# Antibody Fv variants against an Acinetobacter Fels-1 prophage protein-like protein

The target is a Fels-1 Prophage Protein-like family protein from Acinetobacter.

Target sequence: MLSSAVIAKTSSSVYSPAKGVICDKYICADKKGVSKKLTAKYLGTYKANKAFSQGDFDKSAFTLSNGVFCDTKTKLCHVDRYFENGHRSKIDRTTTDRLFKNK

Starting Fv, numbered sequentially along each chain: VH: QITLKESGPTLVKPTQTLTLTCTFSGFSLTLGTVQISWIRQPPGKALEWLASIRADGSTHNNPSLKSRLTVTKDTSKNQVVLTMTNMDPVDTATYYCARFDGTIFFPDEMGVWGQGTLVTVSS VL: DIQMTQSPSSLSTSVGDRVTITCRASQGISNYLAWYQQKPGKAPKLLIYAASLLLSGVASRFSGSGSGTDFTFTISSLQPEDVATYFCQQDTTKPLTFGQGTKLEIK

Predicted starting complex, target first:
């Protein structure tokens, strides 16, 4: 068995525990953004309290542990949150559809 | 404990190619939010971001340096390599590698820098 | 490129005083602003990320605020070990850019 230092966590895993909900290791979000209630529901109250005790942060535009950036105002997710030459990165269609497409 | 360390030549002649290696431990370049970045600081001057590389191998280079920069990774060795062509005395600086993270939920792992290596470009 | 402008360039004050350093971005960067401390001959040390979130292990006398283009870094009560140069850095737009630094000294 490899040492704990070489065993990668699946912290880059992003999954959908329910329709319209996206979680990673640390937070859950829906089309309205990062939600303490959803985080507590799917990841437990300890993780929710820990994540939401860090101070005030933007719940309407957020980056998941796989690097995907979602913005509730545009209703789009992108492969990362950075701008280059005035442009957003490429749209991540899978995450966009899971989070913002209600079907 | 995340650490990064720069290695490579400390003296380079004008026009030569600089190759620096960043060796890191305490993490693997597997998280999509994580970038290894190269930043330099000329003596007494501001920091300048040079380039970044992510786990998927995608890179971003500072356009002010025109394609002089190439960044590659060797995941099995936990290394990232910077290559910078056509060195000039104005490129004399301390070169750092650093771990940047795009999420706010890993505060202890965010923004960890190597100690830096001074590269002097001189005849 | 987003230009980051710090003020003041240098500051000399007394132990126990409140220190305020400002950083202005040439374009909106939301809250993607970091503050670093750098001592001579050392690598920068991240103190604050996302404009106001303090790293674990950083003294509570350090704080940050702001969003958009105008940001403030504060040391509530200056200590001798806080003598350093402080940099802001925007983390929203490539190329990533840094302020020119503020050199902080004790009178």
């Amino acid at each position: 068995m490899l040492s704990s230092a070489v065993i990668a966590k699946t912290s880059s895993s992003v999954y959908s525990p329910a329709k319209g909900v996206i979680c990673d290791k640390y937070i859950c979000a829906d089309k309205k953004g990062v939600s303490k209630k959803l985080t507590a529901k799917y990841l437990g109250t300890y993780k929710a309290n820990k994540a939401f005790s860090q101070g005030d942060f933007d719940k309407s535009a957020f980056t998941l542990s796989n690097g995907v950036f979602c913005d509730t105002k545009t209703k789009l997710c992108h492969v990362d949150r950075y701008f280059e030459n005035g442009h957003r990165s490429k749209i991540d269609r899978t995450t966009t559809d899971r989070l913002f497409k209600n079907k | 404990q995340i650490t990064l360390k720069e290695s490579g030549p400390t003296l380079v002649k004008p026009t030569q190619t600089l190759t620096l290696t960043c060796t890191f431990s305490g993490f693997s370049l597997t998280l999509g939010t994580v970038q290894i970045s190269w930043i330099r600081q000329p003596p007494g001057k501001a920091l300048e971001w040079l380039a970044s590389i992510r786990a998927d191998g995608s890179t971003h280079n500072n356009p002010s340096l025109k394609s002089r920069l190439t960044v590659t990774k060797d995941t099995s060795k936990n290394q990232v390599v910077l290559t910078m062509t056509n060195m000039d005395p104005v490129d004399t600086a301390t070169y750092y590698c650093a771990r940047f993270d795009g999420t706010i939920f890993f505060p202890d792992e965010m923004g960890v820098w190597g100690q830096g290596t001074l590269v002097t470009v001189s005849s | 490129d987003i230009q980051m402008t710090q003020s003041p360039s240098s500051l000399s004050t007394s132990v126990g005083d409140r220190v305020t350093i400002t950083c202005r971005a040439s374009q909106g960067i939301s809250n993607y602003l970091a503050w670093y401390q750098q001592k001579p001959g050392k690598a920068p040390k991240l103190l604050i990320y996302a404009a106001s979130l303090l790293l674990s292990g950083v003294a509570s006398r350090f704080s940050g605020s702001g969003s958009g283009t105008d940001f403030t870094f504060t040391i509530s009560s200056l200590q001798p070990e806080d003598v350093a140069t402080y940099f802001c850095q925007q983390d929203t737009t490539k190329p990533l850019t840094f302020g020119q630094g503020t050199k902080l000294e004790i009178k």

All structures and outcomes here are computed predictions, with no binding measurements behind them.

## The VH loops and the Arg81 contact

The first variant changes VH glycine 32 to tyrosine and VH isoleucine 104 to leucine. Gly32 only grazes target Ser12, Ser65, Asn66 and Gly67, while Ile104 rests against target Phe57. The pair is predicted to be deleterious, so the starting design remains the baseline. Tyr32 reaches Asn66, but Leu104 makes only glancing contact with target Gln54 and Phe57, and VH His60 loses its hydrogen bond to target Glu84. Looser packing at Phe57 may be the cost, though either replacement could be responsible.

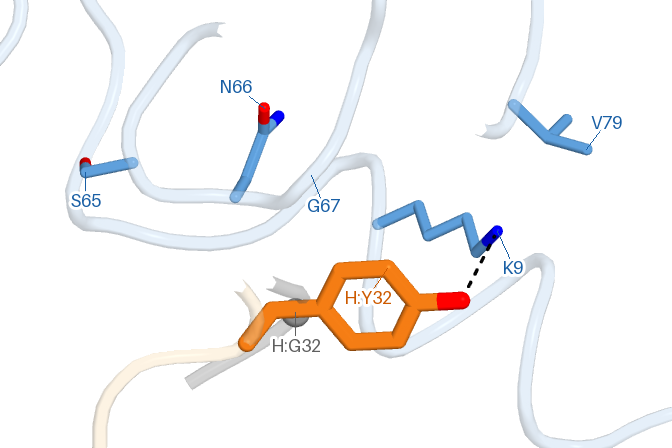
VH glycine 32 to tyrosine near target Ser65, Asn66 and Gly67, with the old residue gray, the new one orange and the target's residues blue. Dashes in these pictures mark polar contacts in a single prediction; some don't hold up in repeat predictions, and the text doesn't count them.

Next comes VL aspartate 91 to tryptophan. The aspartate forms a salt bridge and a backbone hydrogen bond with target Arg81, and both touches and hydrogen-bonds to target Tyr82. This replacement is predicted to be deleterious and is dropped. Trp91 lies against Arg81 and keeps the backbone bond, but the salt bridge and Tyr82 contacts disappear, as does the contact between VL Leu53 and target Gly55. A bulky, uncharged ring is probably a poor substitute for a carboxylate beside this arginine.

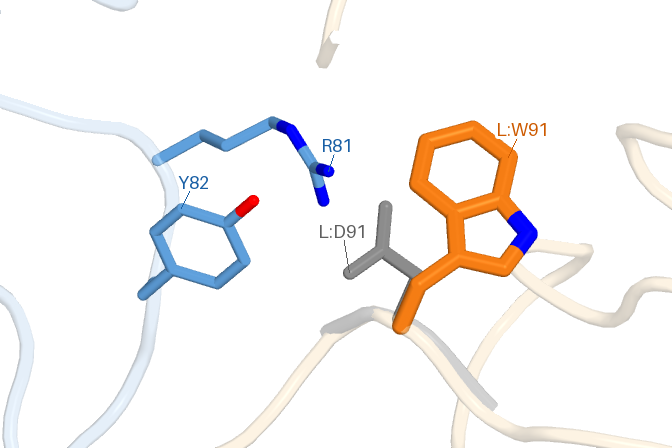
VL aspartate 91 to tryptophan, with target Arg81 and Tyr82.

VH isoleucine 104 to leucine returns, now with VH phenylalanine 105 to proline. Both original residues touch target Phe57, and Phe105 also meets target Tyr26, Ile27 and Ala51. The predicted effect is deleterious, and the baseline stands. Leu104 has no stable contact and Pro105 retains only Phe57, although VH Phe106 picks up Ile27 and Ala51. Proline likely covers this hydrophobic patch poorly and constrains the loop, but its effect cannot be separated from the leucine's.

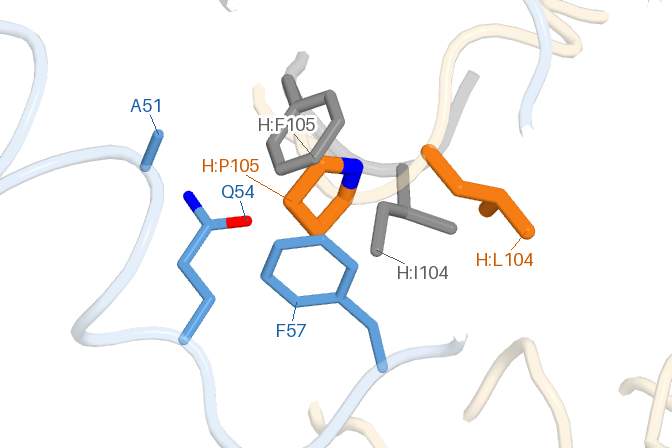
VH isoleucine 104 to leucine and phenylalanine 105 to proline near target Ala51, Gln54 and Phe57, with the old binder superposed on the new pose.

Another variant combines VH phenylalanine 106 to isoleucine with VL threonine 93 to leucine. The original residues sit against target Tyr26 and Phe83, respectively. Together the replacements are predicted to be deleterious, and neither is kept. Each new side chain touches the same partner as before, so the contacts do not explain the result.

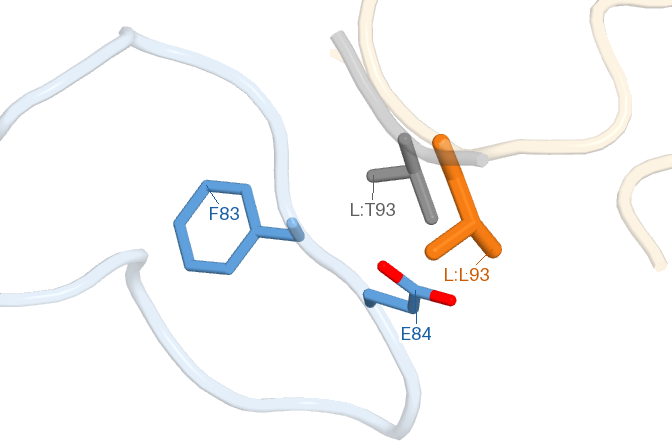
VL threonine 93 to leucine, beside target Phe83 and Glu84.

## Around target Tyr82 and Ser65

VH glycine 102 to aspartate adds a side chain to a CDR-H3 residue whose backbone hydrogen-bonds to target Arg81. It is predicted to be beneficial, and Asp102 enters the baseline. The backbone bond persists and no new contact appears. A negative charge near Arg81 may help, as may a less flexible loop, but both explanations are inferences.

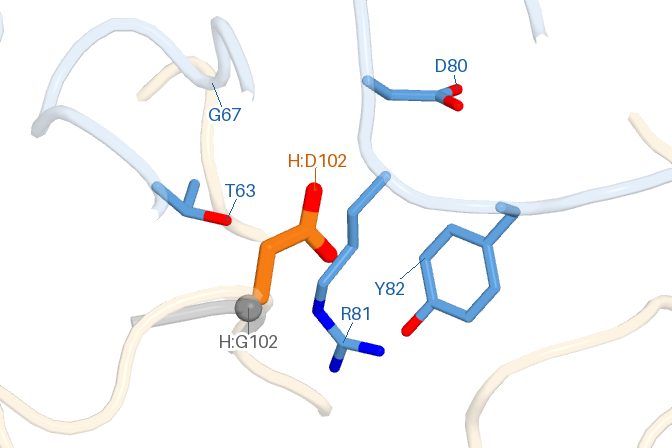
VH glycine 102 to aspartate, among target Thr63, Asp80, Arg81 and Tyr82.

On that background, VL threonine 92 to alanine trims a residue that shares a main-chain hydrogen bond with target Phe83. The change is predicted to be beneficial and is carried forward. Ala92 keeps the bond and now nestles against Phe83. The surroundings of target Tyr82 also rearrange: it gains hydrogen bonds from VH Arg54 and Asp102, along with packing from the latter, and loses its bond to VL Asp91. VH Arg54 gives up its salt bridge to target Asp80, and VH His60 its bond to target Glu84. The smaller side chain plausibly lets this target loop settle closer.

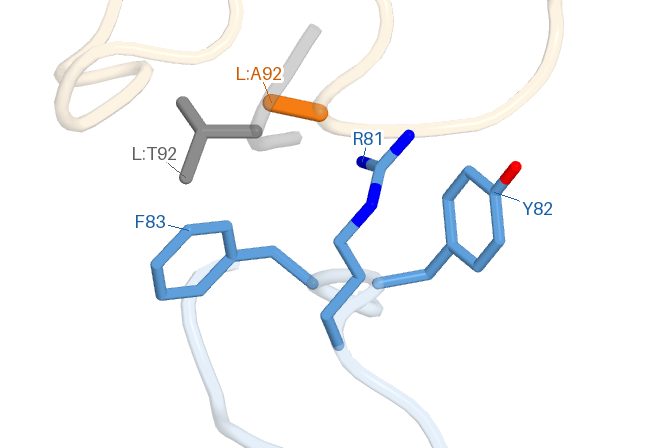
VL threonine 92 to alanine, alongside target Arg81, Tyr82 and Phe83.

The next pair is VH threonine 33 to serine and VH phenylalanine 106 to alanine. Thr33 leans on target Ser65, and Phe106 on target Tyr26. Predicted to be beneficial, this variant becomes the baseline. Ser33 still touches Ser65 and adds hydrogen bonds to its backbone, joined by a main-chain bond from VH Gly32. Ala106 still reaches Tyr26, which VH Leu31 now contacts too. Target Tyr82 regains its bond to VL Asp91 and loses the one to VH Arg54, while VH Thr103 loses packing against target Thr63. Smaller side chains may allow CDR-H1 to pair with the target backbone, but neither replacement can be credited alone.

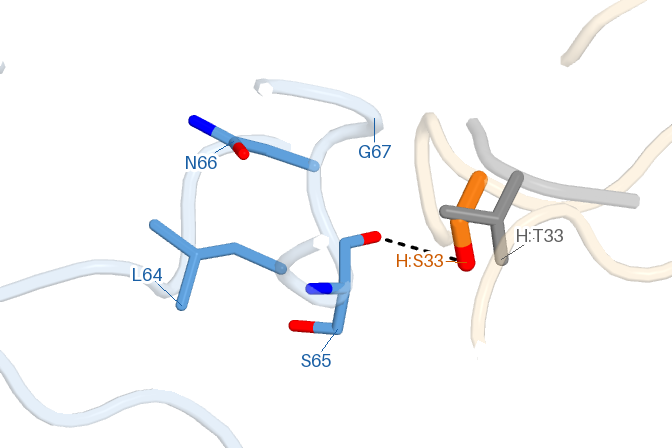
VH threonine 33 to serine, by the target segment from Leu64 to Gly67.

## CDR-H3 and its neighbours

VH histidine 60 to tyrosine is paired with VH threonine 103 to serine. His60 has no persistent partner in this baseline, whereas Thr103 touches target Tyr26 and hydrogen-bonds to the backbone of target Thr63. The prediction is neutral, leaving the baseline unchanged. Tyr60 finds no partner either. Ser103 keeps the hydrogen bond but loses Tyr26, and VH Phe105 gains contact with target Phe62. The threonine's methyl group appears dispensable, at least in this combination.

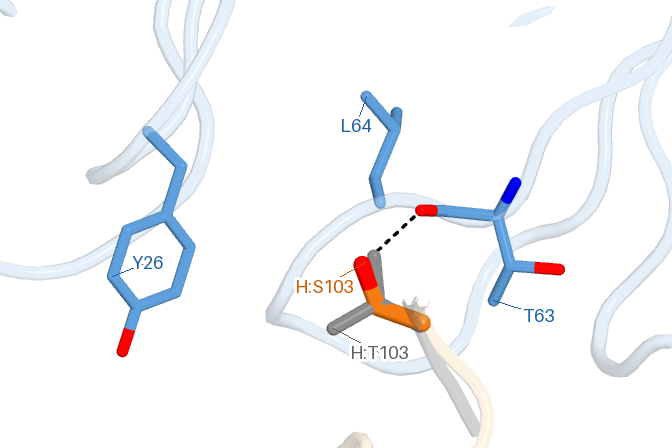
VH threonine 103 to serine, with target Tyr26, Thr63 and Leu64.

VH phenylalanine 105 to tryptophan enlarges the ring that now lies among target Tyr26, Ile27, Val34 and Phe57. This is predicted to be neutral, and phenylalanine stays. Trp105 holds the same partners and adds a hydrogen bond to the backbone of target Thr63. However, VH Thr103 trades its own bond there for packing against target Thr63 and Leu64, and VH Asp108 loses a salt bridge to target Lys50. The gains and losses seem to cancel.

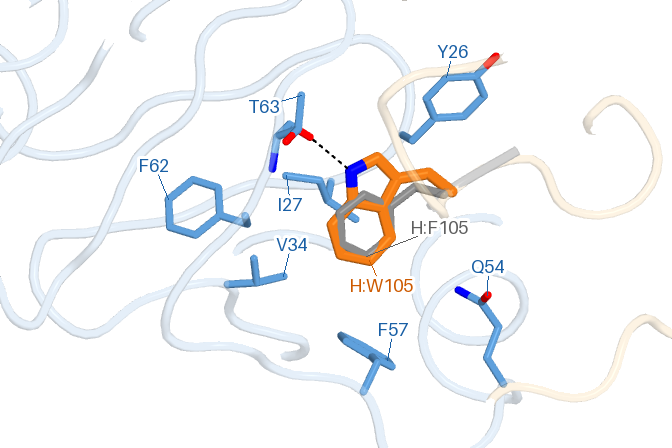
VH phenylalanine 105 to tryptophan, amid target Tyr26, Ile27, Val34, Phe57 and Thr63.

VH arginine 54 to tyrosine and VL leucine 96 to glycine both alter residues that only brush target Tyr82. Their combined effect is predicted to be neutral, and neither is adopted. Tyr54 hydrogen-bonds to Tyr82, while Gly96 makes no lasting contact. VL Thr93 exchanges its bond to the backbone of target Phe83 for packing against that residue. These positions may be peripheral, or the replacements may offset each other.

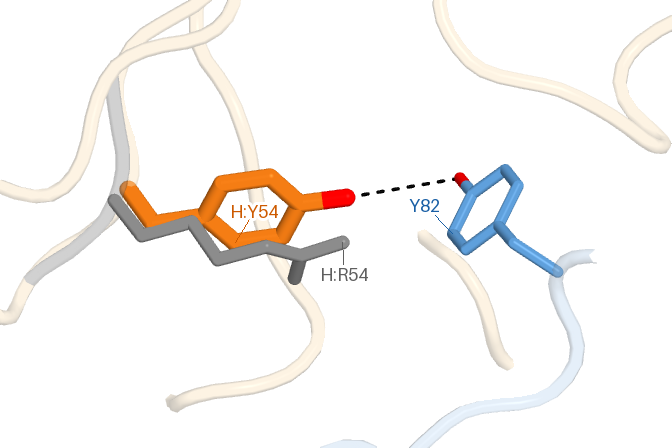
VH arginine 54 to tyrosine, with target Tyr82.

The following variant joins VH glycine 32 to valine with VH threonine 103 to tyrosine. Gly32 pairs with the main chain of target Ser65, and Thr103 engages target Tyr26 and the Thr63 backbone. The combination is predicted to be deleterious and is set aside. Val32 touches target Asn66 but lacks the Ser65 bond. Tyr103 hydrogen-bonds to target Asp24 and spreads across it, Tyr26 and the Thr63 to Ser65 stretch, without the old bond to Thr63. VH Leu31 and Phe105 both lose Tyr26, suggesting that the added bulk displaces useful neighbours.

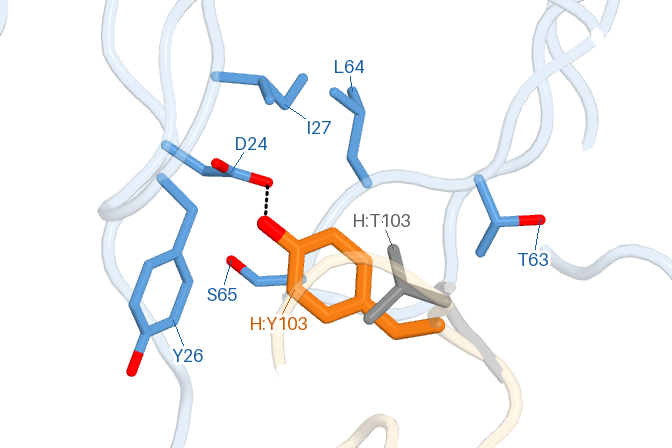
VH threonine 103 to tyrosine, near target Asp24, Tyr26, Thr63, Leu64 and Ser65.

## Polar contacts along the target loops

VH aspartate 102 to tyrosine replaces a residue that touches and hydrogen-bonds to target Tyr82 while its backbone bonds to target Arg81. The predicted outcome is deleterious, so aspartate remains. Tyr102 keeps the backbone bond and presses against target Thr63, Gly67, Arg81 and Tyr82, but the Tyr82 hydrogen bond is gone. Neighbouring CDR-H3 residues gain packing, and VH Arg54 recovers its salt bridge to target Asp80. Apparently these additions cannot make up for losing a compact, negatively charged side chain.

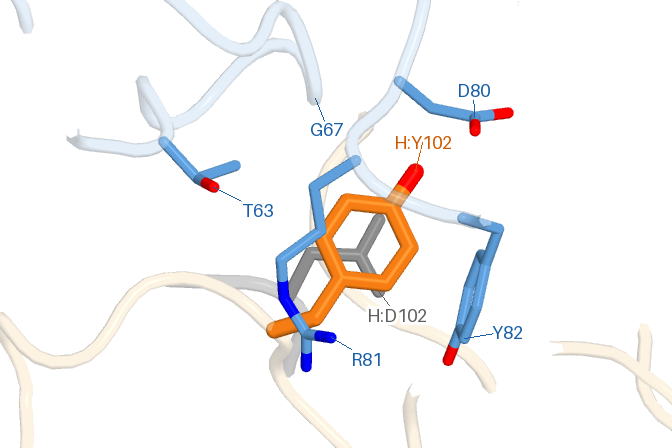
VH aspartate 102 to tyrosine, among target Thr63, Gly67, Arg81 and Tyr82.

VL aspartate 91 to glutamate lengthens the acid that engages target Arg81 and Tyr82. It is predicted to be neutral and is not retained. Glu91 preserves the salt bridge and backbone bond to Arg81 but lets go of Tyr82. Elsewhere, contacts shuffle around target Phe83, a bond to target Glu84 returns, and VH Leu31 and Asp108 lose their partners. Set beside the tryptophan variant, this suggests that charge matters more here than the Tyr82 contact.

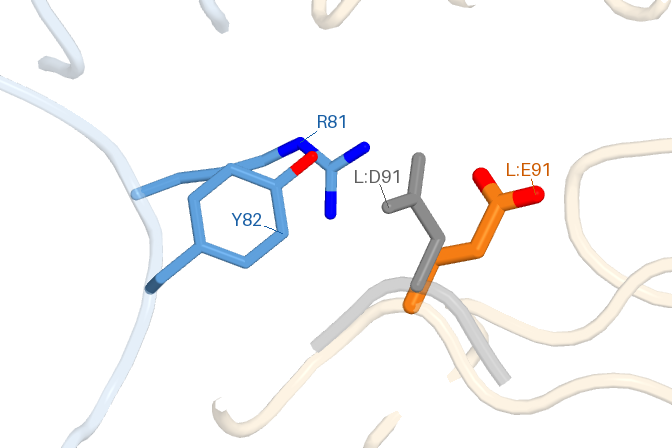
VL aspartate 91 to glutamate, beside target Arg81 and Tyr82.

VH glycine 32 to valine now appears alone, at the main-chain link to target Ser65. By itself it is predicted to be neutral, and the baseline keeps glycine. Val32 preserves that link and adds contact with target Asn66. VH Leu31 reaches Ser65, VH Thr103 swaps its bond to target Thr63 for packing, and VH Phe105 loses target Val34. Since valine is tolerated, the earlier penalty probably arises from VH Tyr103, alone or in combination with it.

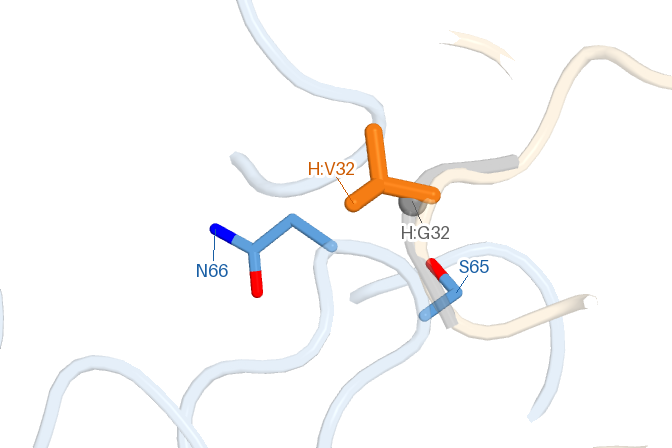
VH glycine 32 to valine, next to target Ser65 and Asn66.

VH glutamine 35 to tyrosine changes another hydrogen-bond partner of target Tyr82. The replacement is predicted to be neutral, so glutamine stays. Tyr35 also bonds to Tyr82, while VL Asp91 loses its bond there and VH Asp102 gains a salt bridge to target Arg81. The polar network seems able to rearrange with little net effect.

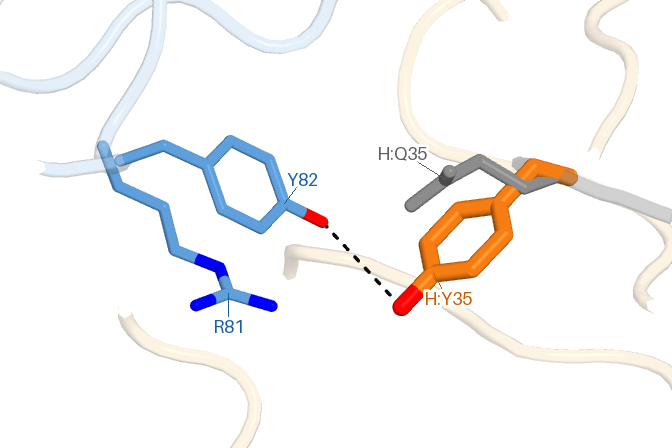
VH glutamine 35 to tyrosine, with target Arg81 and Tyr82.

## The Tyr26 and Phe57 surface

VH aspartate 102 to alanine comes together with VH isoleucine 104 to arginine. Asp102 engages target Arg81 and Tyr82, and Ile104 touches target Phe57 while its backbone bonds to target Gln54. This variant is predicted to be deleterious and is discarded. Ala102 retains only its backbone bond to Arg81, and Arg104 keeps Phe57 but loses Gln54. Among other shifts, VH Leu31 leaves target Tyr26 and VL Tyr32 leaves target Phe83. Removing an acid and adding a base may suit the surface bearing target Arg81 and Lys50 poorly, though the individual contributions are unresolved.

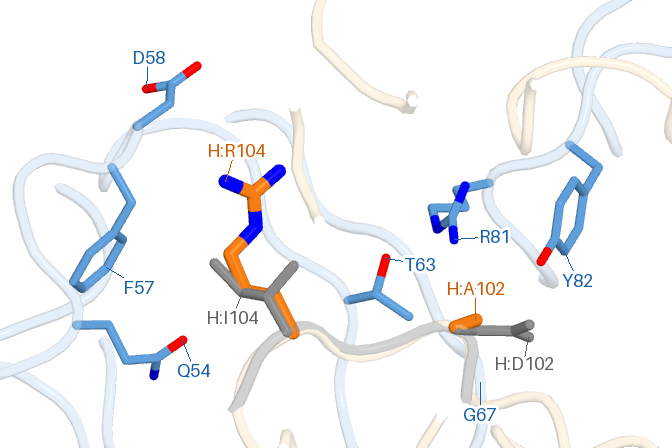
VH aspartate 102 to alanine and isoleucine 104 to arginine, with target Gln54, Phe57, Arg81 and Tyr82.

VH leucine 31 to histidine is combined with VH proline 107 to serine. Leu31 rests on target Tyr26, and Pro107 skims target Gln54. The predicted result is neutral, and the baseline holds. His31 leaves Tyr26 for faint contacts with target Ser13, Lys25 and Ser65, while Ser107 remains marginal. VH Ile104 loses its Gln54 bond, and VH Thr103 gains packing against target Thr63. Neither original side chain appears essential.

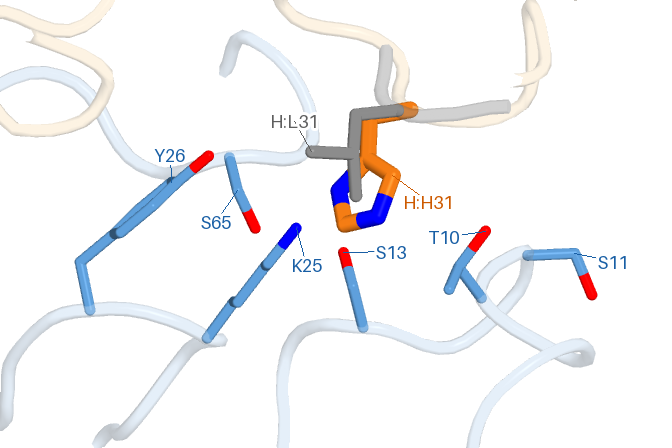
VH leucine 31 to histidine, near target Ser13, Lys25, Tyr26 and Ser65.

VH phenylalanine 105 to methionine puts a flexible chain where the ring meets target Tyr26, Ile27, Val34 and Phe57. It is predicted to be neutral and is not carried forward. Met105 keeps all but Val34, while VH Thr103 and Pro107 settle against target Thr63 and Gln54, respectively. Taken with tryptophan and proline, this suggests that the patch needs hydrophobic bulk more than an aromatic ring as such.

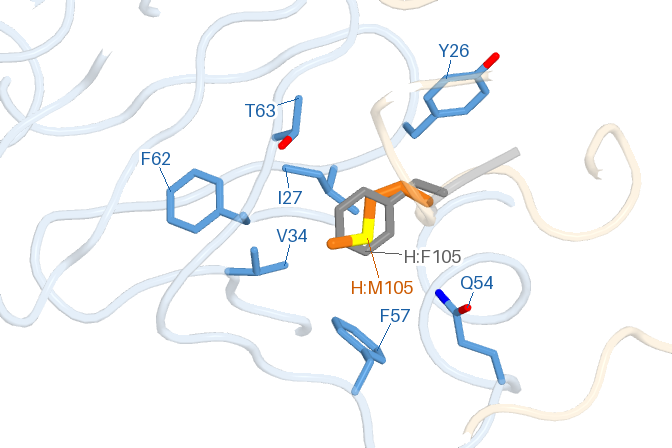
VH phenylalanine 105 to methionine, amid target Tyr26, Ile27, Val34 and Phe57.

## The whole interface

The best design carries VH threonine 33 to serine, VH glycine 102 to aspartate, VH phenylalanine 106 to alanine and VL threonine 92 to alanine. It is predicted to be far better than the start, and its interface is modelled with confidence.

Final sequences: VH: QITLKESGPTLVKPTQTLTLTCTFSGFSLTLGSVQISWIRQPPGKALEWLASIRADGSTHNNPSLKSRLTVTKDTSKNQVVLTMTNMDPVDTATYYCARFDDTIFAPDEMGVWGQGTLVTVSS VL: DIQMTQSPSSLSTSVGDRVTITCRASQGISNYLAWYQQKPGKAPKLLIYAASLLLSGVASRFSGSGSGTDFTFTISSLQPEDVATYFCQQDATKPLTFGQGTKLEIK

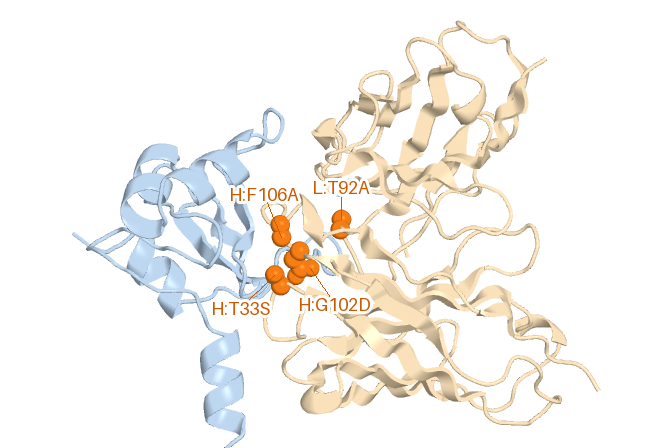
The final complex, with the target pale blue, the binder pale orange and the side chains that differ from the start as orange spheres.

Around target Arg81, Tyr82 and Phe83, the predictions favor acidic residues: aspartate at VH 102, and aspartate or glutamate at VL 91. They also favor a small alanine at VL 92, and accept either glutamine or tyrosine as a hydrogen-bond partner at VH 35.

Over target Tyr26, Ile27 and Phe57, they favor a substantial hydrophobic side chain at VH 105, where phenylalanine, tryptophan and methionine fare alike. Isoleucine is the safer choice at VH 104, although its replacements appear only in pairs. Along target Thr63 to Ser65, small hydroxyl-bearing residues suit the exposed backbone: threonine or serine at VH 103, and serine at VH 33, whose benefit is seen together with alanine at VH 106.

The predictions disfavor large aromatics at VL 91 and VH 102, and probably tyrosine at VH 103 and proline at VH 105. Extra packing alone is a poor guide on this target, particularly when it costs a well-placed charge or hydrogen bond.